# Mutations in a minibinder against a MoaF-like domain

The target was a MoaF-like domain-containing protein from Actinomycetes.

Target sequence: MTGNGFAPPPQNDKIGGPSTTELAGTVIEYTYSTGNRYRMEFDPQTLTFHLLEGSAPPHTVTLPYRARLIRCELYLVTWIVKPGIHVTLLVDLAERLVHVSAMMPPNQWEFFDLGHISVVQLPEESHL

Starting binder: HSRRERREALRAARRLAEGLEEAERRRLSRPELAEIARLARIVVEEFAELNPDFPGAEELRRRILRGAREGDQEAVVEVGEDILDIARIL

Computed backbone of the complex, before any changes:
Amino acid sequence: MTGNGFAPPPQNDKIGGPSTTELAGTVIEYTYSTGNRYRMEFDPQTLTFHLLEGSAPPHTVTLPYRARLIRCELYLVTWIVKPGIHVTLLVDLAERLVHVSAMMPPNQWEFFDLGHISVVQLPEESHL
Amino acid sequence: HSRRERREALRAARRLAEGLEEAERRRLSRPELAEIARLARIVVEEFAELNPDFPGAEELRRRILRGAREGDQEAVVEVGEDILDIARIL
Repeated sequence: MTGNGFAPPPQNDKIGGPSTTELAGTVIEYTYSTGNRYRMEFDPQTLTFHLLEGSAPPHTVTLPYRARLIRCELYLVTWIVKPGIHVTLLVDLAERLVHVSAMMPPNQWEFFDLGHISVVQLPEESHL
Repeated sequence: HSRRERREALRAARRLAEGLEEAERRRLSRPELAEIARLARIVVEEFAELNPDFPGAEELRRRILRGAREGDQEAVVEVGEDILDIARIL
């Protein structure tokens, strides 16, 4: 890359296995140890993230994400909020836990926490 | 941590967001920048109380206060947005 602009590298699905959209239609609500509570709604190509209660007034944003199925009911999910804020979430539906590692300003500080999932809504009838 | 302090921080975050949106549309006065810095300090202080291991609160406070004192709208907006993003995401 020799240009002056930002261009992320192409994705290489061979190295980590294929990405998944299996979470589409899933809704989870979870709370970090800080007491901040969130709702996350997955569509095939985007997630919608809701701050429900916490350090700021309710706030909603929709962002593209990537996910991989690690094993039954366990997903690795990543998204970029903006340059400098990157979130990686391990969503454990079986144990009802989320594990978060987020890079945050200033100076790429890491938020590293464990949340309890209080609500799981799966896609209506997945027989298709 | 008191319910009153939490409510004050939530009001400050709302007003901070409004001030940052206005800054996208026009040049703010020195008093307006000072108010944004005041609101941002309230928000980051509440966050730091909920997250005592957060290493950046003092740096963010220093940067936003300096920006406001110097009338540096771009610096005030940059720091204010970081503070608000931290409060919304964590």

Every structure and effect reported here was computed, not measured.

## I86L

Binder Ile86, in helix 4, lay against target Met104 and Pro105. The I86L candidate was predicted to bind more tightly than the starting design and became the reference. Leu86 kept Met104 and exchanged Pro105 for Trp109, while binder Leu90 lost backbone hydrogen bonds to target Thr34 and Asn36. Leucine branches farther from the backbone than isoleucine, which may have helped it reach the tryptophan ring.

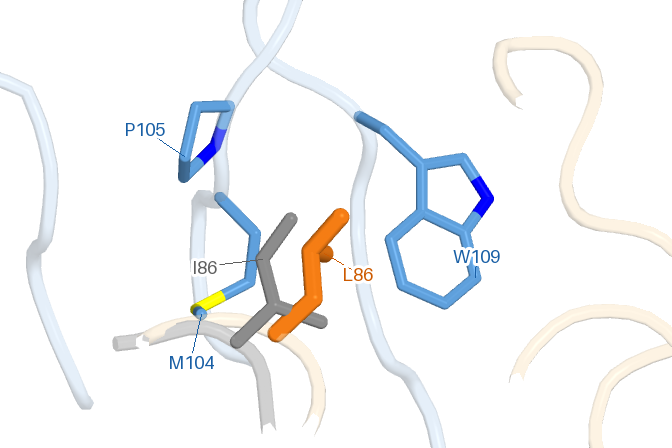
I86L near target Met104, Pro105 and Trp109, with the old side chain gray, the new one orange and target residues blue. In every panel, a dashed line is a polar contact in that particular model; a bond that most other predictions lack is treated as absent in the text.

## G67A and R88I

Binder Gly67, in helix 3, had no stable target contact; Arg88, in helix 4, touched target His59 and hydrogen-bonded through its backbone to target Tyr38. Introduced together, G67A and R88I produced a large loss in predicted binding. Ala67 stayed clear of the target and Ile88 kept both contacts, but binder Leu86 left target Trp109. This candidate could not separate the two mutations.

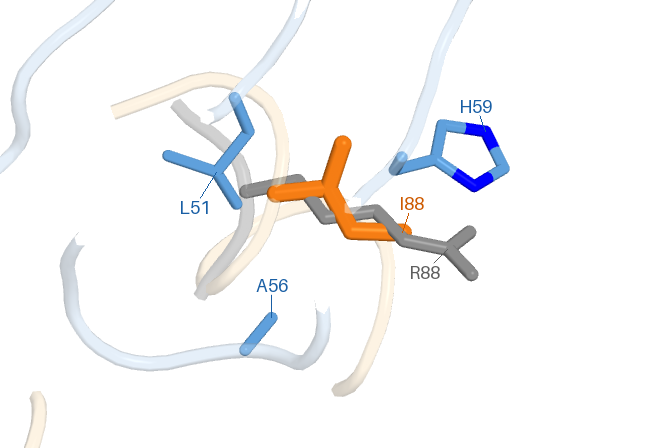
R88I near target Leu51, Ala56 and His59.

## R88I

Binder Arg88, next to target His59 and Tyr38, was then mutated alone. The predicted verdict on R88I was greatly reduced binding. Ile88 preserved both interactions and binder Leu90 regained its bond to target Asn36, so the contacts did not explain the loss.

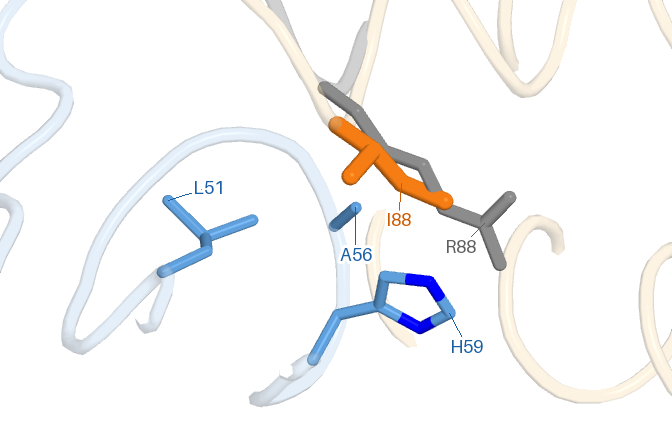
R88I beside target Leu51, Ala56 and His59.

## N51V and R88I

Binder Asn51, in the loop after helix 2, rested on target Trp109 and was mutated along with Arg88, the neighbor of target His59. The N51V/R88I candidate showed a gain in predicted affinity and became the reference, carrying both mutations forward. Both positions kept their partners, and binder Leu90 recovered its bond to target Thr34.

Since R88I alone had fared poorly, N51V made the difference in this background, perhaps because nonpolar valine suited the tryptophan better than an amide did. N51V was not tested alone, so whether Ile88 contributed remained unknown.

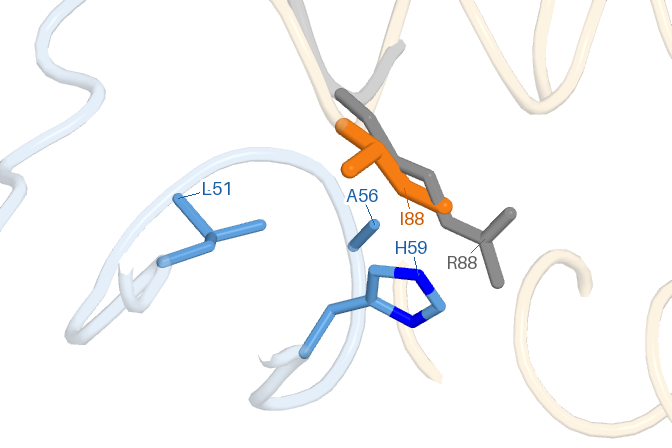
R88I, from the N51V/R88I candidate, near target Leu51, Ala56 and His59.

## F47L

Binder Phe47, in helix 2, contacted target Trp109. With F47L engineered in, the target was predicted to find the binder an essentially unchanged partner, and the reference stood. Leu47 left Trp109 and only grazed target Ser55. Binder Leu86 also left Trp109, while binder Val51 gained target Phe111. The aromatic ring at position 47 thus appeared dispensable.

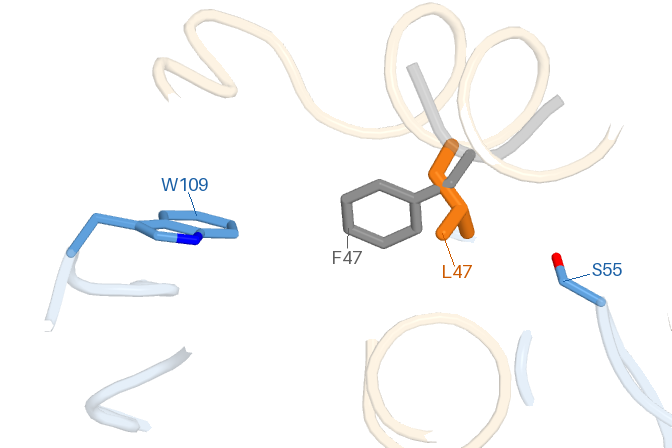
F47L with target Ser55 and Trp109.

## I88N and I89S

At the end of helix 4, binder Ile88 touched target His59, and binder Ile89 sat against target Val81, Ile85 and Met104; both backbones bonded to target Tyr38. The I88N/I89S candidate was a far looser binder than the reference in the prediction. No reliable binding arrangement emerged. Placing polar groups against a largely nonpolar surface was a plausible cause, although neither mutation was isolated.

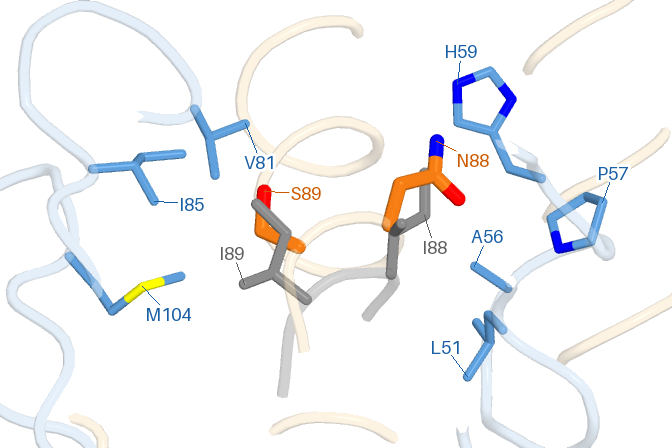
I88N and I89S near target Leu51, Ala56, Pro57, His59, Val81, Ile85 and Met104.

## H1S

Binder His1, at the amino terminus, made no lasting contact with the target. H1S produced a gain in predicted binding and joined the reference. Ser1 made no lasting contact either. Binder Val51 picked up target Phe111, but nothing clearly linked that distant change to the mutation, leaving the gain unexplained.

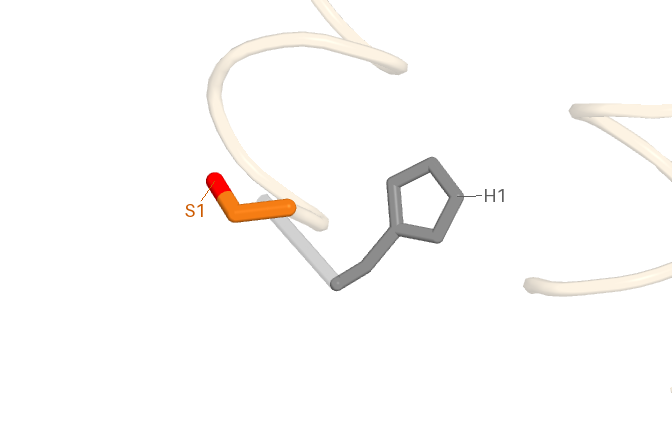
H1S, with the old binder laid onto the new pose and no target residue close enough to draw.

## G56A

Binder Gly56, at the start of helix 3, brushed target Pro106. The verdict on G56A was sharply reduced predicted binding. Ala56 pressed against target Pro106 and Trp109, while binder Phe54 lost Pro106 and binder Glu59 lost its hydrogen bond to target Asn107. The added methyl group may have crowded this target loop or disturbed a backbone shape that favored glycine.

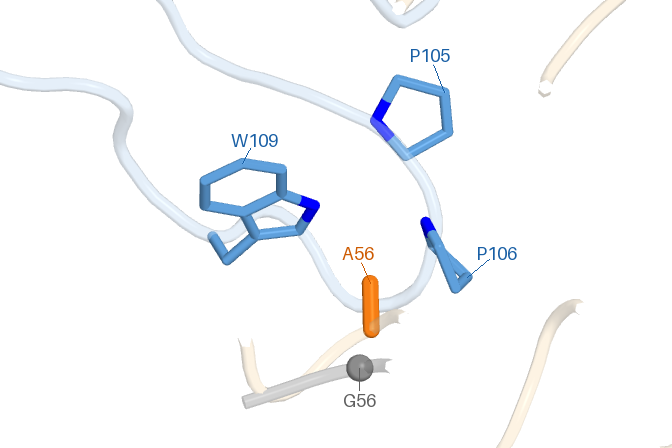
G56A near target Pro105, Pro106 and Trp109.

## L86T

Binder Leu86 spanned target Met104 and Trp109. The L86T candidate showed a large loss in computed affinity. Thr86 reached only Met104, and binder Phe47 and Phe54 lost target Trp109 and Pro106, respectively. A restored salt bridge from binder Asp82 to target Lys82 did not compensate. Threonine was probably too short and polar for this site.

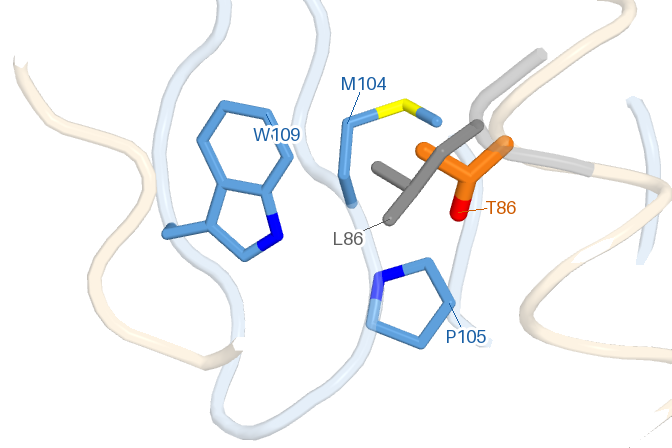
L86T near target Met104, Pro105 and Trp109.

## A9S

Binder Ala9, in helix 1, had only marginal contact with target Ser55. A9S was predicted to leave the binder about as tight a partner, and was not kept. Ser9 was equally peripheral, so its hydroxyl apparently had little to gain or disturb.

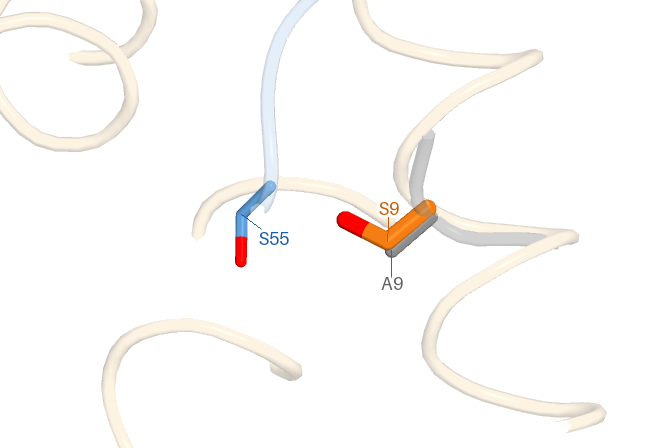
A9S beside target Ser55.

## L86M

Binder Leu86, lying on target Met104 and Trp109, was next replaced with methionine. The resulting candidate was predicted to bind far more loosely than the reference. Met86 retained only Met104, and binder Phe54 again lost target Pro106. Hydrophobicity alone seemed insufficient: of the four residues tried here, only leucine reached Trp109, suggesting that shape mattered.

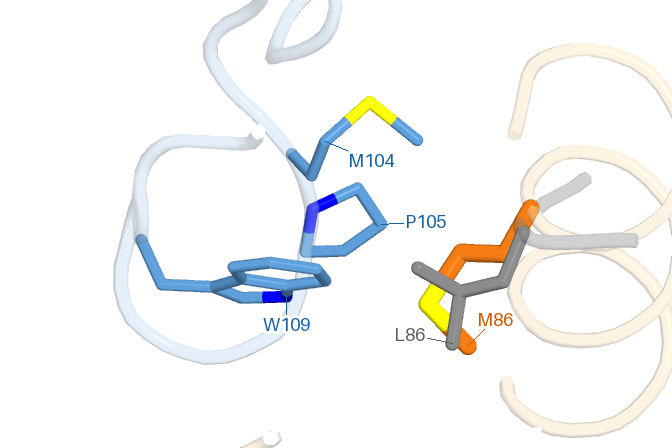
L86M near target Met104, Pro105 and Trp109.

## L90I

The binder's terminal Leu90 contacted target Met104, Trp109 and Phe111, with backbone hydrogen bonds to target Thr34 and Tyr38. L90I produced no net change in predicted binding and was not retained. Ile90 lost Trp109, and binder Val51 lost Phe111. The remaining packing and both backbone bonds apparently sufficed.

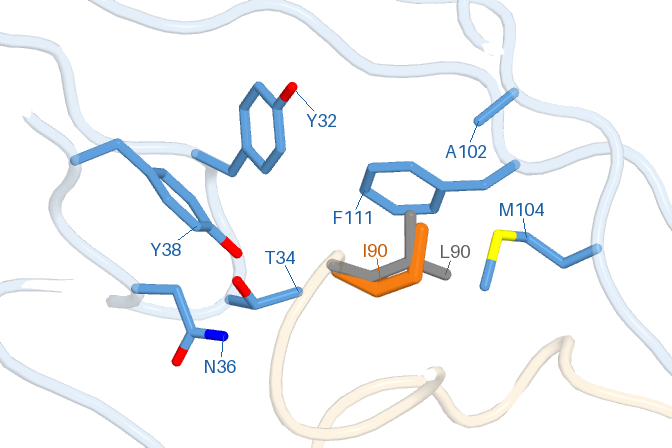
L90I among target Tyr32, Thr34, Asn36, Tyr38, Ala102, Met104 and Phe111.

## E8R

Binder Glu8, in helix 1, did not engage the target. The predicted verdict on E8R was essentially unchanged binding, so the reference stood. Arg8 also made no stable contact, which probably explained why reversing the charge mattered so little.

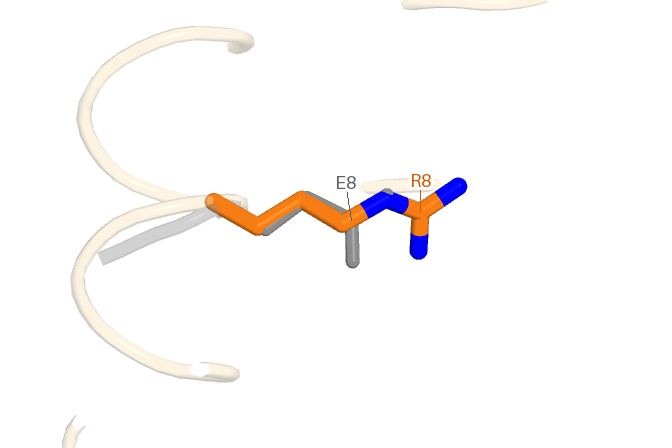
E8R, with no target residue near enough to draw.

## I89V

In the reference, binder Ile89 touched target Phe49, Val81 and Met104 and made a backbone bond to target Tyr38. The I89V candidate showed no appreciable change in predicted affinity and was not adopted. The shorter Val89 kept only Met104 and the Tyr38 bond, suggesting that a smaller nonpolar residue was enough.

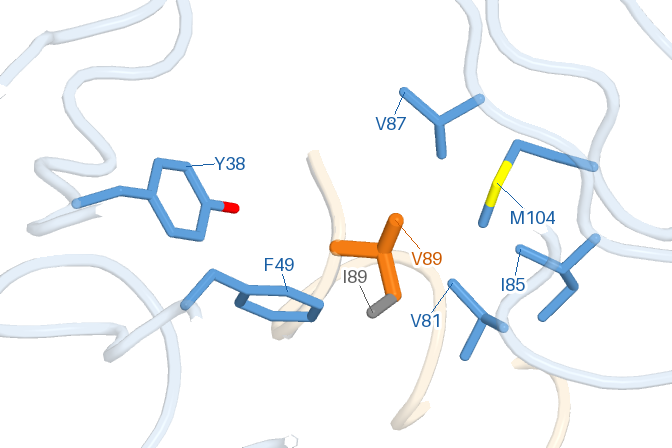
I89V among target Tyr38, Phe49, Val81, Ile85, Val87 and Met104.

## G56A and L90I

This candidate mutated binder Gly56, at the edge of target Pro106, and binder Leu90, on target Met104, Trp109 and Phe111. The target was predicted to find it a much looser partner. Ala56 again met target Pro106 and Trp109, binder Phe47 and Val51 both left Trp109, and Ile90 lacked the backbone bond to target Tyr38. The single mutations pointed to G56A as the likely cause.

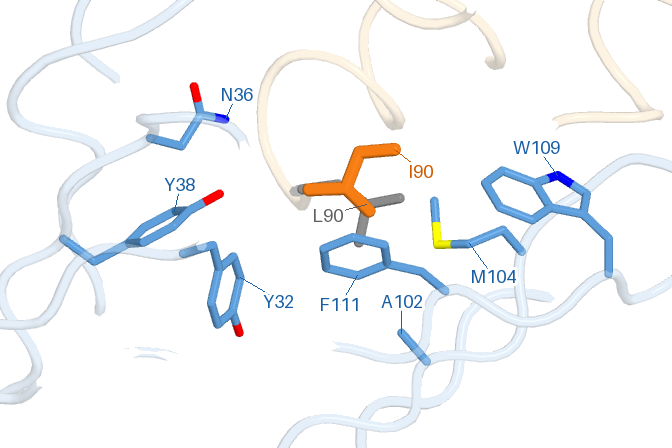
L90I, from the G56A/L90I candidate, among target Tyr32, Asn36, Tyr38, Ala102, Met104, Trp109 and Phe111.

## L50V and I88L

Binder Leu50, in helix 2, skimmed target Thr34 and Ser55, while binder Ile88 engaged target His59 and Tyr38. The L50V/I88L candidate was a far looser predicted binder than the reference. It could not be placed on the target with confidence, although both mutations were conservative. Valine's lower helix propensity or an altered fit at position 88 could have been responsible.

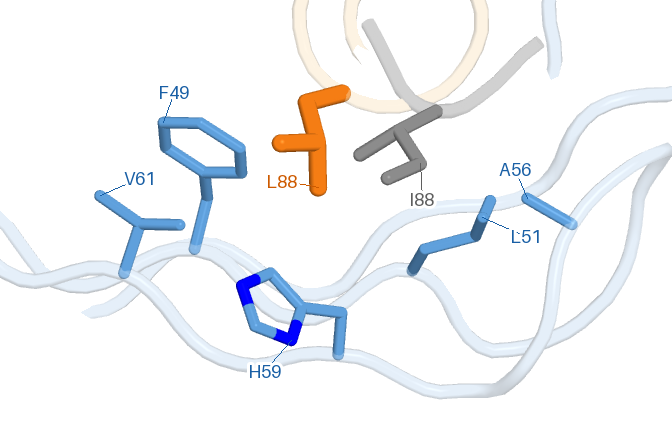
I88L near target Phe49, Leu51, Ala56, His59 and Val61.

## A9S and L90I

Binder Ala9, just within reach of target Ser55, was mutated with binder Leu90, which lay on target Met104, Trp109 and Phe111. Together, A9S and L90I produced no net change in predicted binding, and the reference stood. Ser9 had no stable contact and Ile90 again lost Trp109. Each mutation had also been tolerated separately.

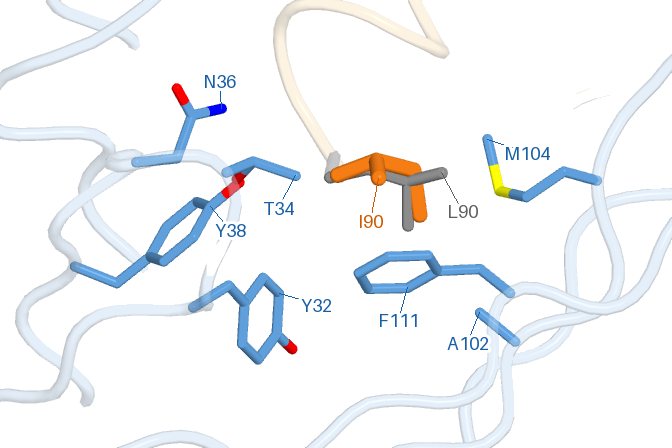
L90I, from the A9S/L90I candidate, among target Tyr32, Thr34, Asn36, Tyr38, Ala102, Met104 and Phe111.

## G56A and E58D

In helix 3, binder Gly56 lightly touched target Pro106, and binder Glu58 had no persistent target contact. The verdict on G56A/E58D was greatly reduced predicted binding. Ala56 contacted Pro106, binder Phe54 lost it, and Asp58 stayed off the target. The result resembled G56A alone, again suggesting little room for a side chain at position 56.

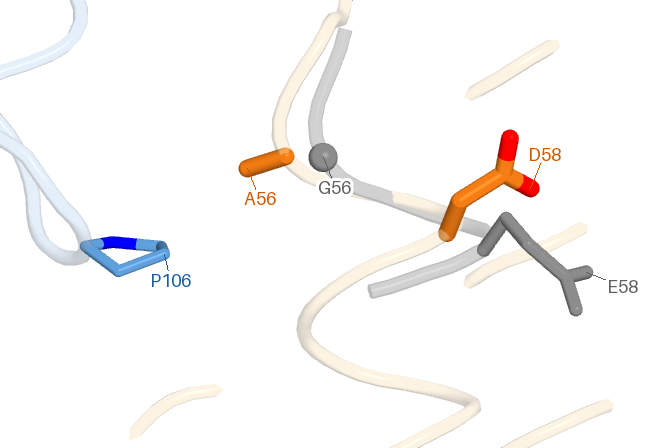
G56A and E58D near target Pro106.

## L60A

Binder Leu60, in helix 3, rested against target Pro106. The L60A candidate showed a large loss in predicted affinity. No dependable complex was obtained. Shortening the side chain probably removed nonpolar contact with the proline ring and may also have loosened the binder's own fold.

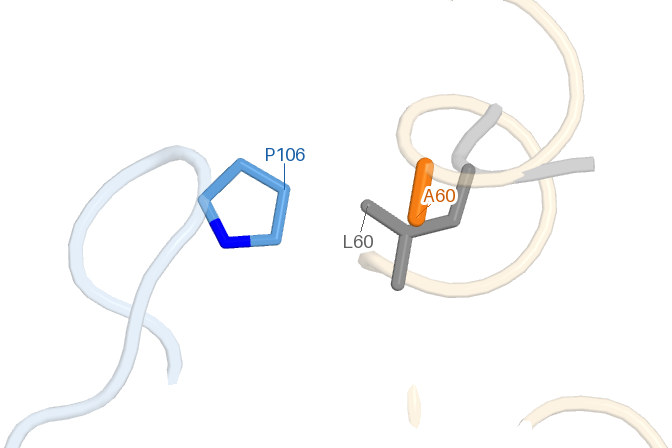
L60A beside target Pro106.

## Final design and target preferences

The best design carried H1S, N51V, I86L and R88I. It was predicted to bind far better than the starting design, with a confidently modelled interface.

Final binder: SSRRERREALRAARRLAEGLEEAERRRLSRPELAEIARLARIVVEEFAELVPDFPGAEELRRRILRGAREGDQEAVVEVGEDILDLAIIL

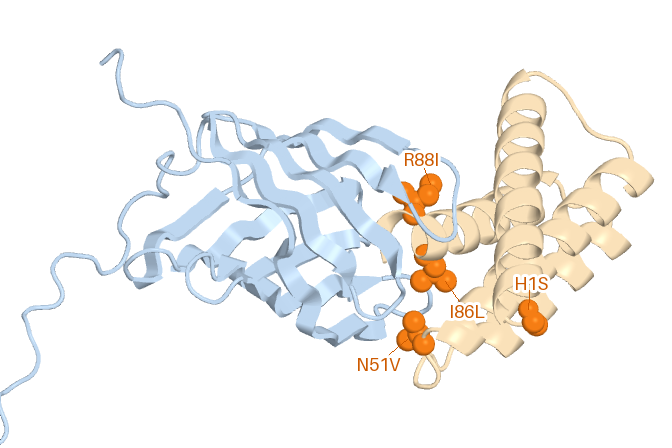
The final complex, with the target pale blue, the binder pale orange and the side chains that differ from the start shown as orange spheres.

The predictions favored nonpolar coverage of target Met104, Pro106, Trp109 and Phe111. Binder position 86 did best with leucine, ahead of isoleucine and well ahead of threonine or methionine. Near target Pro106, they favored leucine over alanine at binder position 60 and glycine over alanine at 56. Valine at binder position 51, against target Trp109 and Phe111, was favored alongside Ile88, whereas R88I without it was costly.

The binder's carboxyl end supplied backbone hydrogen bonds to target Thr34, Asn36 and Tyr38, and accepted isoleucine or valine at 89 and leucine or isoleucine at 90. Binder Asp85 paired with target Lys82, and binder Glu59 with target Asn107, though neither was tested by mutation. Binder positions 8, 9 and 47 tolerated the changes tried, and the preference for serine at position 1 had no clear structural basis. The predictions argued against polar residues at both 88 and 89, the L50V/I88L pair, shortening Leu60, and adding even a methyl group at position 56.